# Nanobody substitutions at a surface of phosphoribosylglycinamide formyltransferase

## The starting interface

The target is a protein from Actinomycetota annotated as phosphoribosylglycinamide formyltransferase, possibly a single domain of it. The binder is a 112-residue nanobody. All structures and binding outcomes here are predicted, not measured.

Target sequence: MPHPIMFDDDDPYLIRVREIALALPEATEVVAHGRPTFRCGKMFANYGGGEKGTKVRHDQSILFIPDDSERQALEEDSRFFVPAYLGAYGWLGLLLDDATDWTEVAELLDASYRQIAPKRAIAELDTR

Starting binder: EVQLVESGGGLVQAGGSLRLSCVASGITVEKAVLAWYRQPPGNERDWVATIVLRLINYADSVKGRFTVSRDNAKNTLYLQMNSLEPEDTATYYCWDQNNQIWGQGTLVTVSS

In silico complex, binder last:
């Protein structure tokens, strides 16, 4: 059975996430399990996810692969959560709201992308 | 107080070029999430381009013709517009996402 769609294309936070994520070299969007996923072959971000250990959904969030050096600090920050499923693979989620620092979002997505993108794509990003 | 001031608008013939400036104060353009929008006469405001860090994304209608750049020393964002068409006629606005502040706009008129 197909998953229900859990996002709106008119969501202002999704619009901003798409602008940032799809500007990365070779990035594509694929809707999977009712949610936008962002990929450079491999997945580096999702828009929306459930929180581990609860039935709470965070439909206005980004899931990403944190840099290992930052993981502990991010896990202690209340704006971040451990997502269901992807949390087991070391992903974190960031809650989005009117106070969101979009420079921070861009930095998190850049770091997540760099963990999975091929060297040629990273080299292109570095020349910008 | 965050302020954005656009300039560089004017009348230009189709096929021509124009460079718009957005001078910022109260923020640093190097770190900001900034966008260009445009509002054609009698129409809604349309997204043109966004810049954050090394990332620039363009609306399909302007790709290959418009280029966004920064001058961090002048704290200024630019929109270089080439191969202008009458459909590019609009008031152009600079937008700061984190502070949700618009500039006053600068009018670009492209004549045939």
């Amino acid at each position: 059975m197909p998953h229900p769609i859990m996002f709106d294309d008119d969501d202002p936070y999704l619009i901003r996430v798409r602008e940032i994520a799809l500007a990365l070299p070779e990035a594509t969007e694929v809707v999977a399990h009712g949610r936008p996923t962002f990929r450079c072959g491999k997945m580096f971000a999702n828009y929306g996810g459930g929180e581990k250990g609860t039935k709470v959904r965070h439909d206005q969030s980004i899931l990403f692969i944190p840099d290992d050096s930052e993981r502990q600090a991010l896990e202690e920050d209340s704006r971040f959560f451990v997502p269901a499923y992807l949390g087991a693979y070391g992903w974190l989620g960031l809650l989005l709201d009117d106070a969101t620092d979009w420079t921070e979002v861009a930095e998190l997505l850049d770091a997540s992308y760099r963990q999975i993108a091929p060297k040629r794509a990273i080299a292109e990003l570095d020349t910008r | 107080e965050v302020q954005l001031v656009e300039s560089g608008g004017g009348l230009v013939q189709a096929g021509g070029s124009l460079r718009l400036s957005c001078v910022a104060s109260g923020i640093t353009v190097e770190k900001a999430v900034l966008a260009w929008y445009r509002q054609p006469p009698g129409n809604e405001r349309d997204w043109v381009a966004t810049i954050v860090l090394r990332l620039i994304n363009y609306a399909d209608s302007v790709k290959g013709r418009f280029t966004v750049s920064r001058d961090n020393a002048k704290n200024t964002l630019y929109l270089q517009m080439n191969s202008l068409e009458p459909e590019d006629t609009a008031t152009y606005y600079c937008w700061d996402q984190n502070n949700q502040i618009w500039g006053q706009g600068t009018l670009v008129t492209v004549s045939s």

Residues are numbered sequentially along each chain, not by an antibody scheme.

The binder starts on a largely helical surface. In CDR1, the K31 backbone hydrogen-bonds to target T103, and V33 rests on target W102. In CDR2, V52, L53 and L55 cover target I20, A23, L24, A106 and E107, while T50 and N57 hydrogen-bond to target E19. Binder R54 bonds to the backbone of target D126 and R128, close to the like charge of target R114. From CDR3, Q97 meets target R16 and W102, and N98 engages target D101, W102 and T103.

Each round is compared with the parent, the best design up to that point.

## CDR1 and CDR2 against the helices and C-terminus

Round 1 tests K31R, and the predicted strength of binding grows. Arginine keeps the backbone hydrogen bond to target T103, leans against that residue and adds a salt bridge to target E107. Binder R54 also gains contact with target L125. Arginine's broad charged end plausibly suits this acidic edge, although the contacts do not establish that the bridge causes the gain. K31R is carried forward.

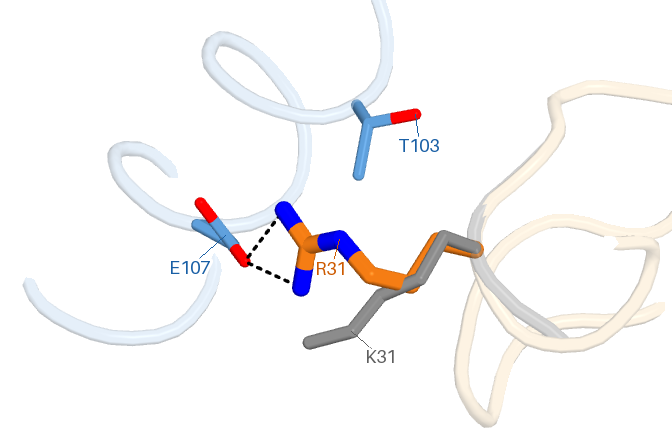
K31R beside target T103 and E107, with the old side chain gray, the new one orange and the target's residues blue. The close-ups each come from a single predicted structure, whose polar contacts are dashed; the discussion ignores those that don't recur across predictions.

In round 2, the outcome of N57S is a large improvement in predicted binding. Serine preserves the hydrogen bond to the backbone of target E19 and gives up asparagine's contact with target A23. Binder W47 now lies against E19, and binder T50 hydrogen-bonds to both target R16 and E19. In this parent, the shorter side chain may let neighboring residues settle onto the helix. N57S is kept.

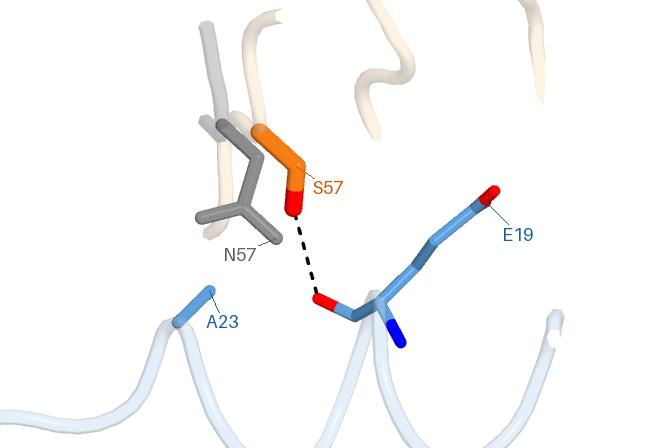
N57S with target E19 and A23.

Round 3 evaluates R54W, which is predicted to bind far more weakly than the parent. Arginine lies along target L125, D126 and R128 and hydrogen-bonds to the backbone of the last two. The variant cannot be placed reliably, so its contacts are unknown. Holding the target's C-terminus appears to outweigh any repulsion from target R114, and R54 stays.

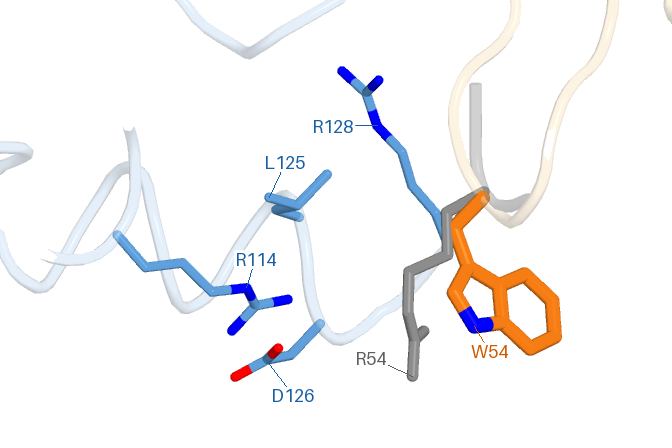
R54W with target R114, L125, D126 and R128.

Round 4 introduces A32Y, which falls far below the parent in modelled binding. Alanine only grazes target T103, and the tyrosine variant yields no dependable pose. A large ring may crowd the interface or distort CDR1, but no contacts are available to confirm either. The substitution is discarded.

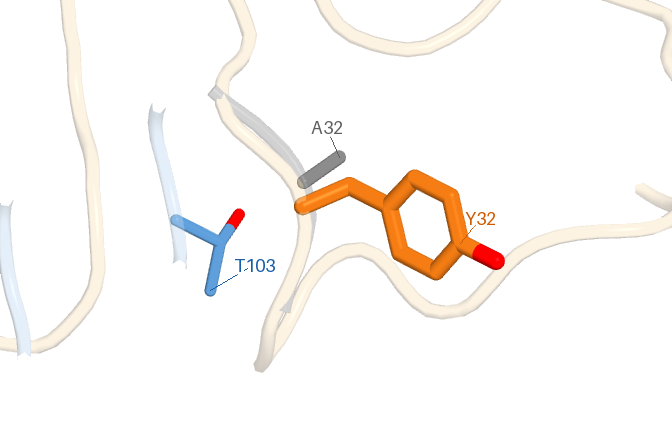
A32Y next to target T103.

For the V33A variant of round 5, predicted binding strengthens. Valine touches target W102 and T103, whereas alanine touches only W102. CDR2 contacts shift as well: binder V52 gains target I20 and T103, and binder T50 rests against target E19. The bond from T50 to target R16 is lost, as are the contacts of binder L53 with target A106 and binder L55 with target I20. Less bulk beside W102 probably allows a better overall seating. V33A joins the parent.

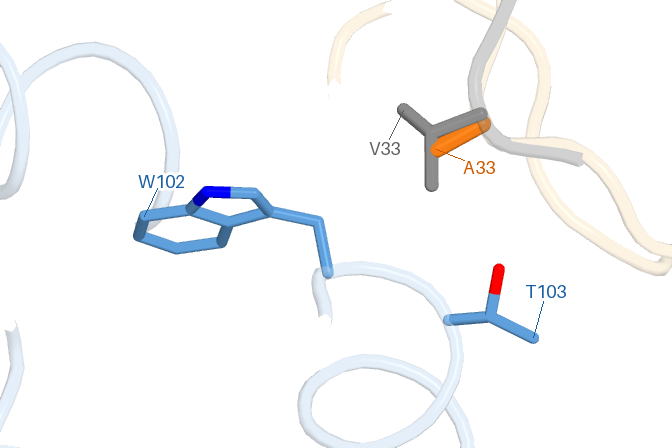
V33A with target W102 and T103.

## CDR3 and the other loops

Round 6 combines R31N, L55K and N98S, and the outcome is a large loss in predicted binding. In the parent, R31 bonds to target T103 and E107, L55 touches target L24, and N98 hydrogen-bonds to target D101, W102 and T103. No trustworthy arrangement emerges for the variant. It removes one charge, puts another at a hydrophobic patch and shortens a polar side chain, so the cause cannot be singled out. None of the three is kept.

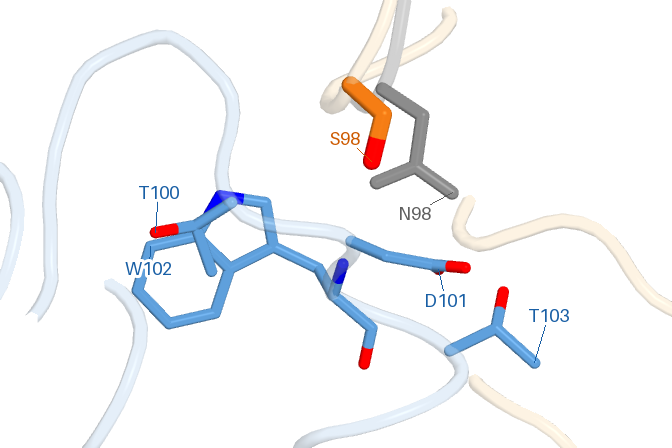
N98S laid onto the parent's pose, with target T100, D101, W102 and T103.

Round 7 evaluates Q100N, which is predicted to bind about as strongly as the parent. Glutamine brushes target D98, and the shorter asparagine has no lasting contact with the target. Binder Q97 also loses a hydrogen bond to target E19. Position 100 appears peripheral, and the parent stands.

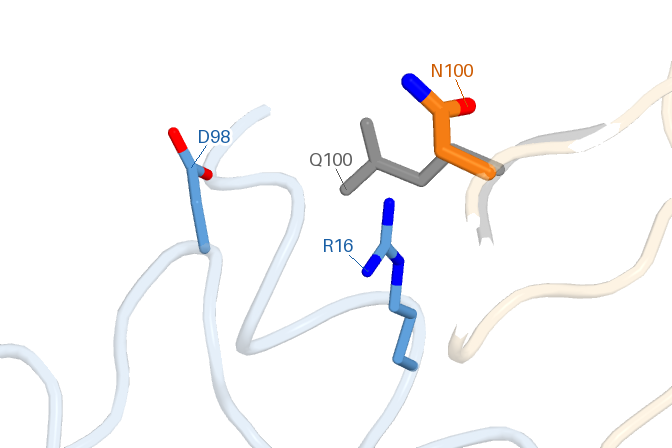
Q100N near target R16 and D98.

## CDR2 and its neighbors

Round 8 introduces S57R, which underperforms the parent in predicted binding. Arginine stretches across target E19, L22 and A23 but loses serine's hydrogen bond to the E19 backbone, and forms no salt bridge in exchange. Binder V52 also leaves target I20, and binder N98 loses its bond to target T103. The added surface apparently does not repay these losses, and S57 stays.

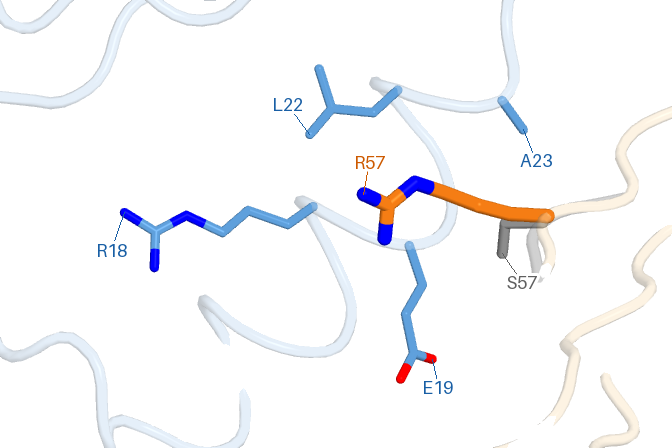
S57R with target R18, E19, L22 and A23.

For the T50S variant of round 9, the predicted strength of binding holds about steady. Serine keeps the hydrogen bond to target E19 without threonine's packing against it. Binder L55 gains target A23, while binder Q97 loses its bond to E19. The shared hydroxyl seems to matter more than the methyl group. T50 is retained.

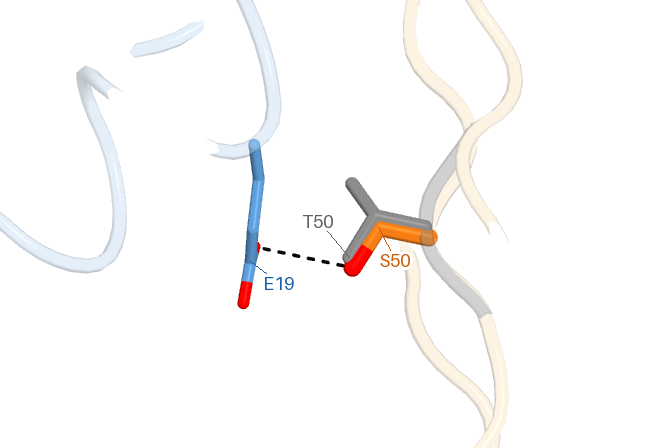
T50S beside target E19.

Round 10 tests R54W on the current parent, and the outcome is a large predicted loss. This time the variant can be placed: tryptophan touches target D110, L125 and R128 and hydrogen-bonds to D110, and binder Q100 gains a bond to the backbone of target D98. However, arginine's bonds to the backbone of target L125, D126 and R128 all disappear. A rigid ring with a single donor is probably a poor replacement for a flexible side chain with several. R54 remains.

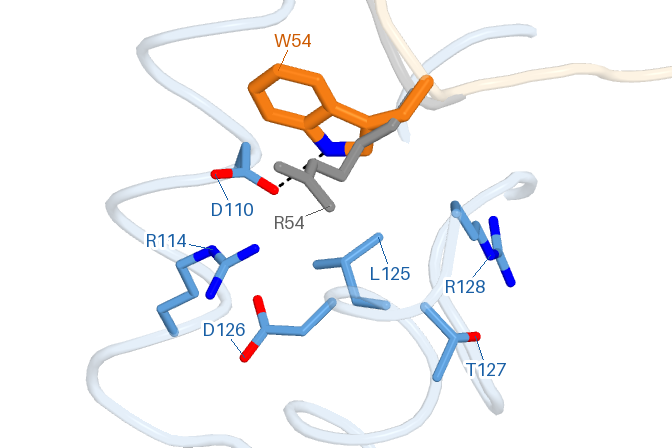
R54W with target D110, R114 and L125 through R128.

Round 11 evaluates L55Y, which is predicted to bind far more weakly than the parent. Leucine touches target L24, whereas tyrosine spreads over target I20, A23, L24, A106 and D110 and hydrogen-bonds to D110. Neighboring binder R54 gains a salt bridge with target D126 but loses its bond to the backbone of target R128. Despite its wider contact, the ring may be too bulky here and may disturb R54. It is not kept.

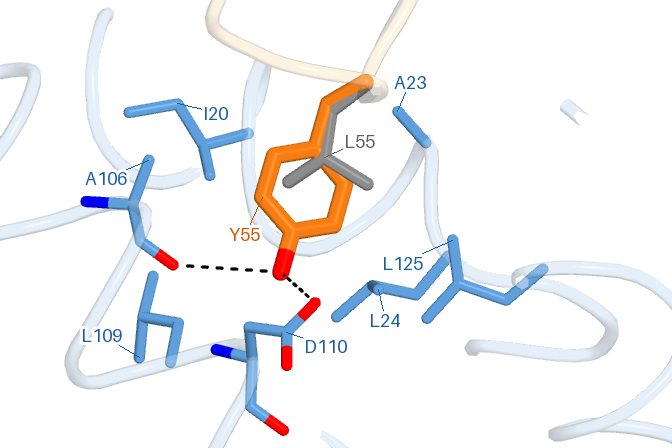
L55Y among target I20, A23, L24, A106 and D110.

Round 12 brings together A32S, L55M and Q97M, and the variant outperforms the parent in predicted binding. S32, like alanine, only skims target T103. M55 extends leucine's contact with target L24 to A23 and A106. M97 trades glutamine's hydrogen bond to target E19 for packing against target R16 and W102. Elsewhere, binder L53 regains target A106, binder R54 lies against target D126, and binder N98 loses its bond to target T103. Flexible nonpolar side chains may fit these patches well, but no substitution can be credited alone. All three are carried forward.

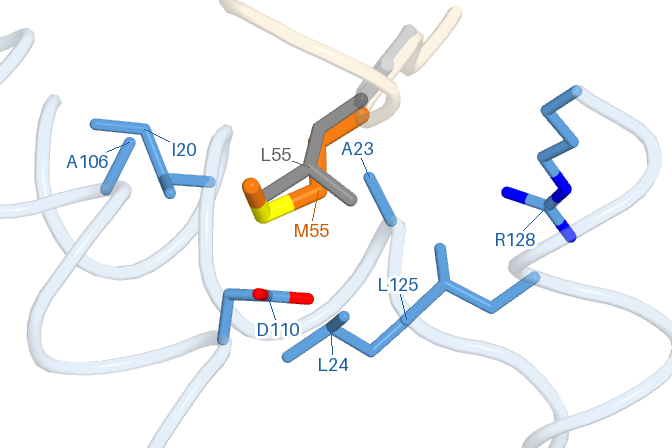
L55M with surrounding target residues, including I20, A23, L24 and A106.

For the S57I variant of round 13, predicted binding weakens. Isoleucine contacts target E19, L22 and A23 but cannot donate a side-chain hydrogen bond to the E19 backbone. Binder W47 also loses its bond to E19. As with arginine, broader packing appears not to replace the backbone bond, and S57 stays.

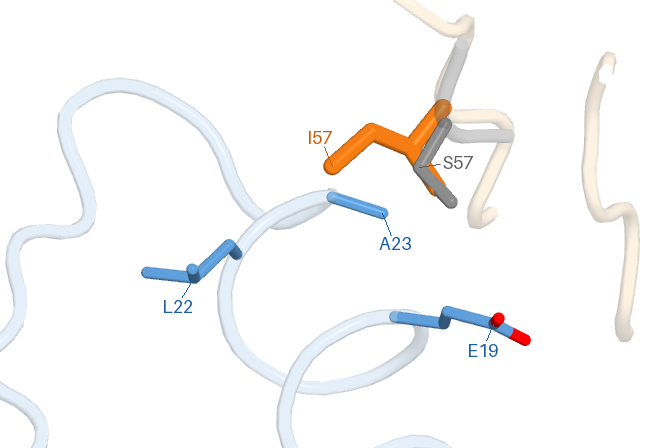
S57I with target E19, L22 and A23.

## CDR1 and the interface margins

Round 14 combines S32G, S57N and Q100G, with essentially no change in predicted binding. G32 still just reaches target T103, and G100 loses glutamine's faint contacts with target R16 and D98. N57 keeps the bond to the target E19 backbone and rests on E19 and A23. Binder N98 exchanges its bond to target D101 for one to T103. Given round 2, the tolerance of asparagine is unexpected: serine's advantage may depend on context, or the glycines may offset a loss. The parent is unchanged.

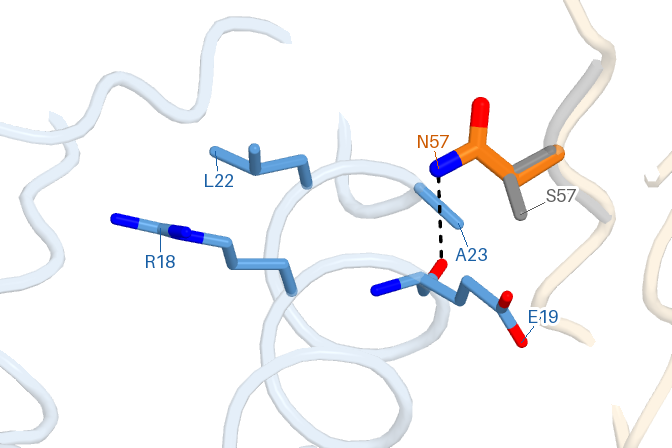
S57N with target R18, E19, L22 and A23.

Round 15 evaluates R31P, which is predicted to bind about as well as the parent. Proline retains the backbone hydrogen bond to target T103 and sits against that residue, but the salt bridge to target E107 is gone. Binder N98 also stops packing against target W102. The bridge thus seems dispensable here, perhaps because proline compensates by stiffening the loop. R31 is retained.

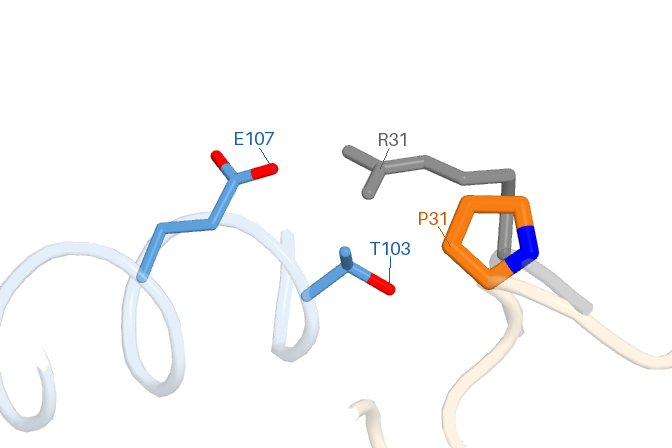
R31P beside target T103 and E107.

Round 16 introduces A33L, which falls far short of the parent in modelled binding. Alanine contacts only target W102. Leucine also reaches target R16 and I20, while binder W47 loses its hydrogen bond to target E19. Together with round 5, this suggests a tight space in which extra bulk holds the binder away from its best seating. A33 stays.

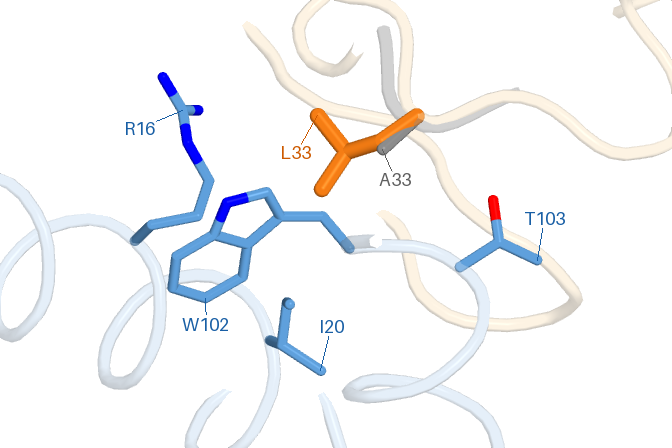
A33L with target R16, I20, W102 and T103.

## The resulting complex

The best design is the round 12 variant, which differs from the start by K31R, A32S, V33A, L55M, N57S and Q97M. It is predicted to bind far more strongly than the starting design, and its interface is modelled with confidence.

Final binder: EVQLVESGGGLVQAGGSLRLSCVASGITVERSALAWYRQPPGNERDWVATIVLRMISYADSVKGRFTVSRDNAKNTLYLQMNSLEPEDTATYYCWDMNNQIWGQGTLVTVSS

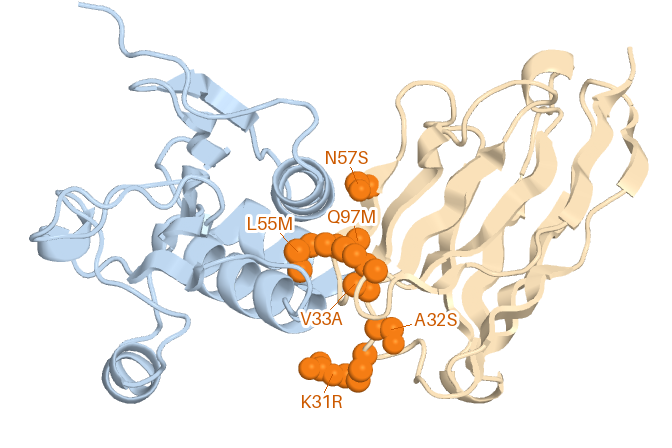
The whole final complex, with the target pale blue, the binder pale orange and the side chains that differ from the start as orange spheres.

## What this target wants from a binder

The predictions favor nonpolar side chains over the target's helices, with polar anchors around them. Binder V52, L53 and M55 cover target I20, A23, L24, T103, A106 and E107. Binder W95 and M97 lie against target R16, and M97 also meets target W102. Both methionines are supported only as part of a combined change.

Among the anchors, the predictions favor arginine at binder position 54 for the target's C-terminal backbone, and a small hydrogen-bond donor, preferably serine, at 57 for the backbone of target E19. Either threonine or serine serves at 50, joining binder W47 at E19. Binder N98 holds target D101 and W102, though it is never varied alone. At binder position 31, arginine and proline do about equally well, and both keep the backbone bond to target T103. Binder position 100 appears to contribute little.

Small residues are favored in CDR1, with alanine at 33 and alanine, serine or glycine at 32. The predictions argue against tyrosine at 32 or 55, leucine at 33, tryptophan at 54, and arginine or isoleucine at 57. Several of these touch more of the target yet are predicted to bind more weakly, so added contact is not worth pursuing at the cost of a close fit or the backbone hydrogen bonds.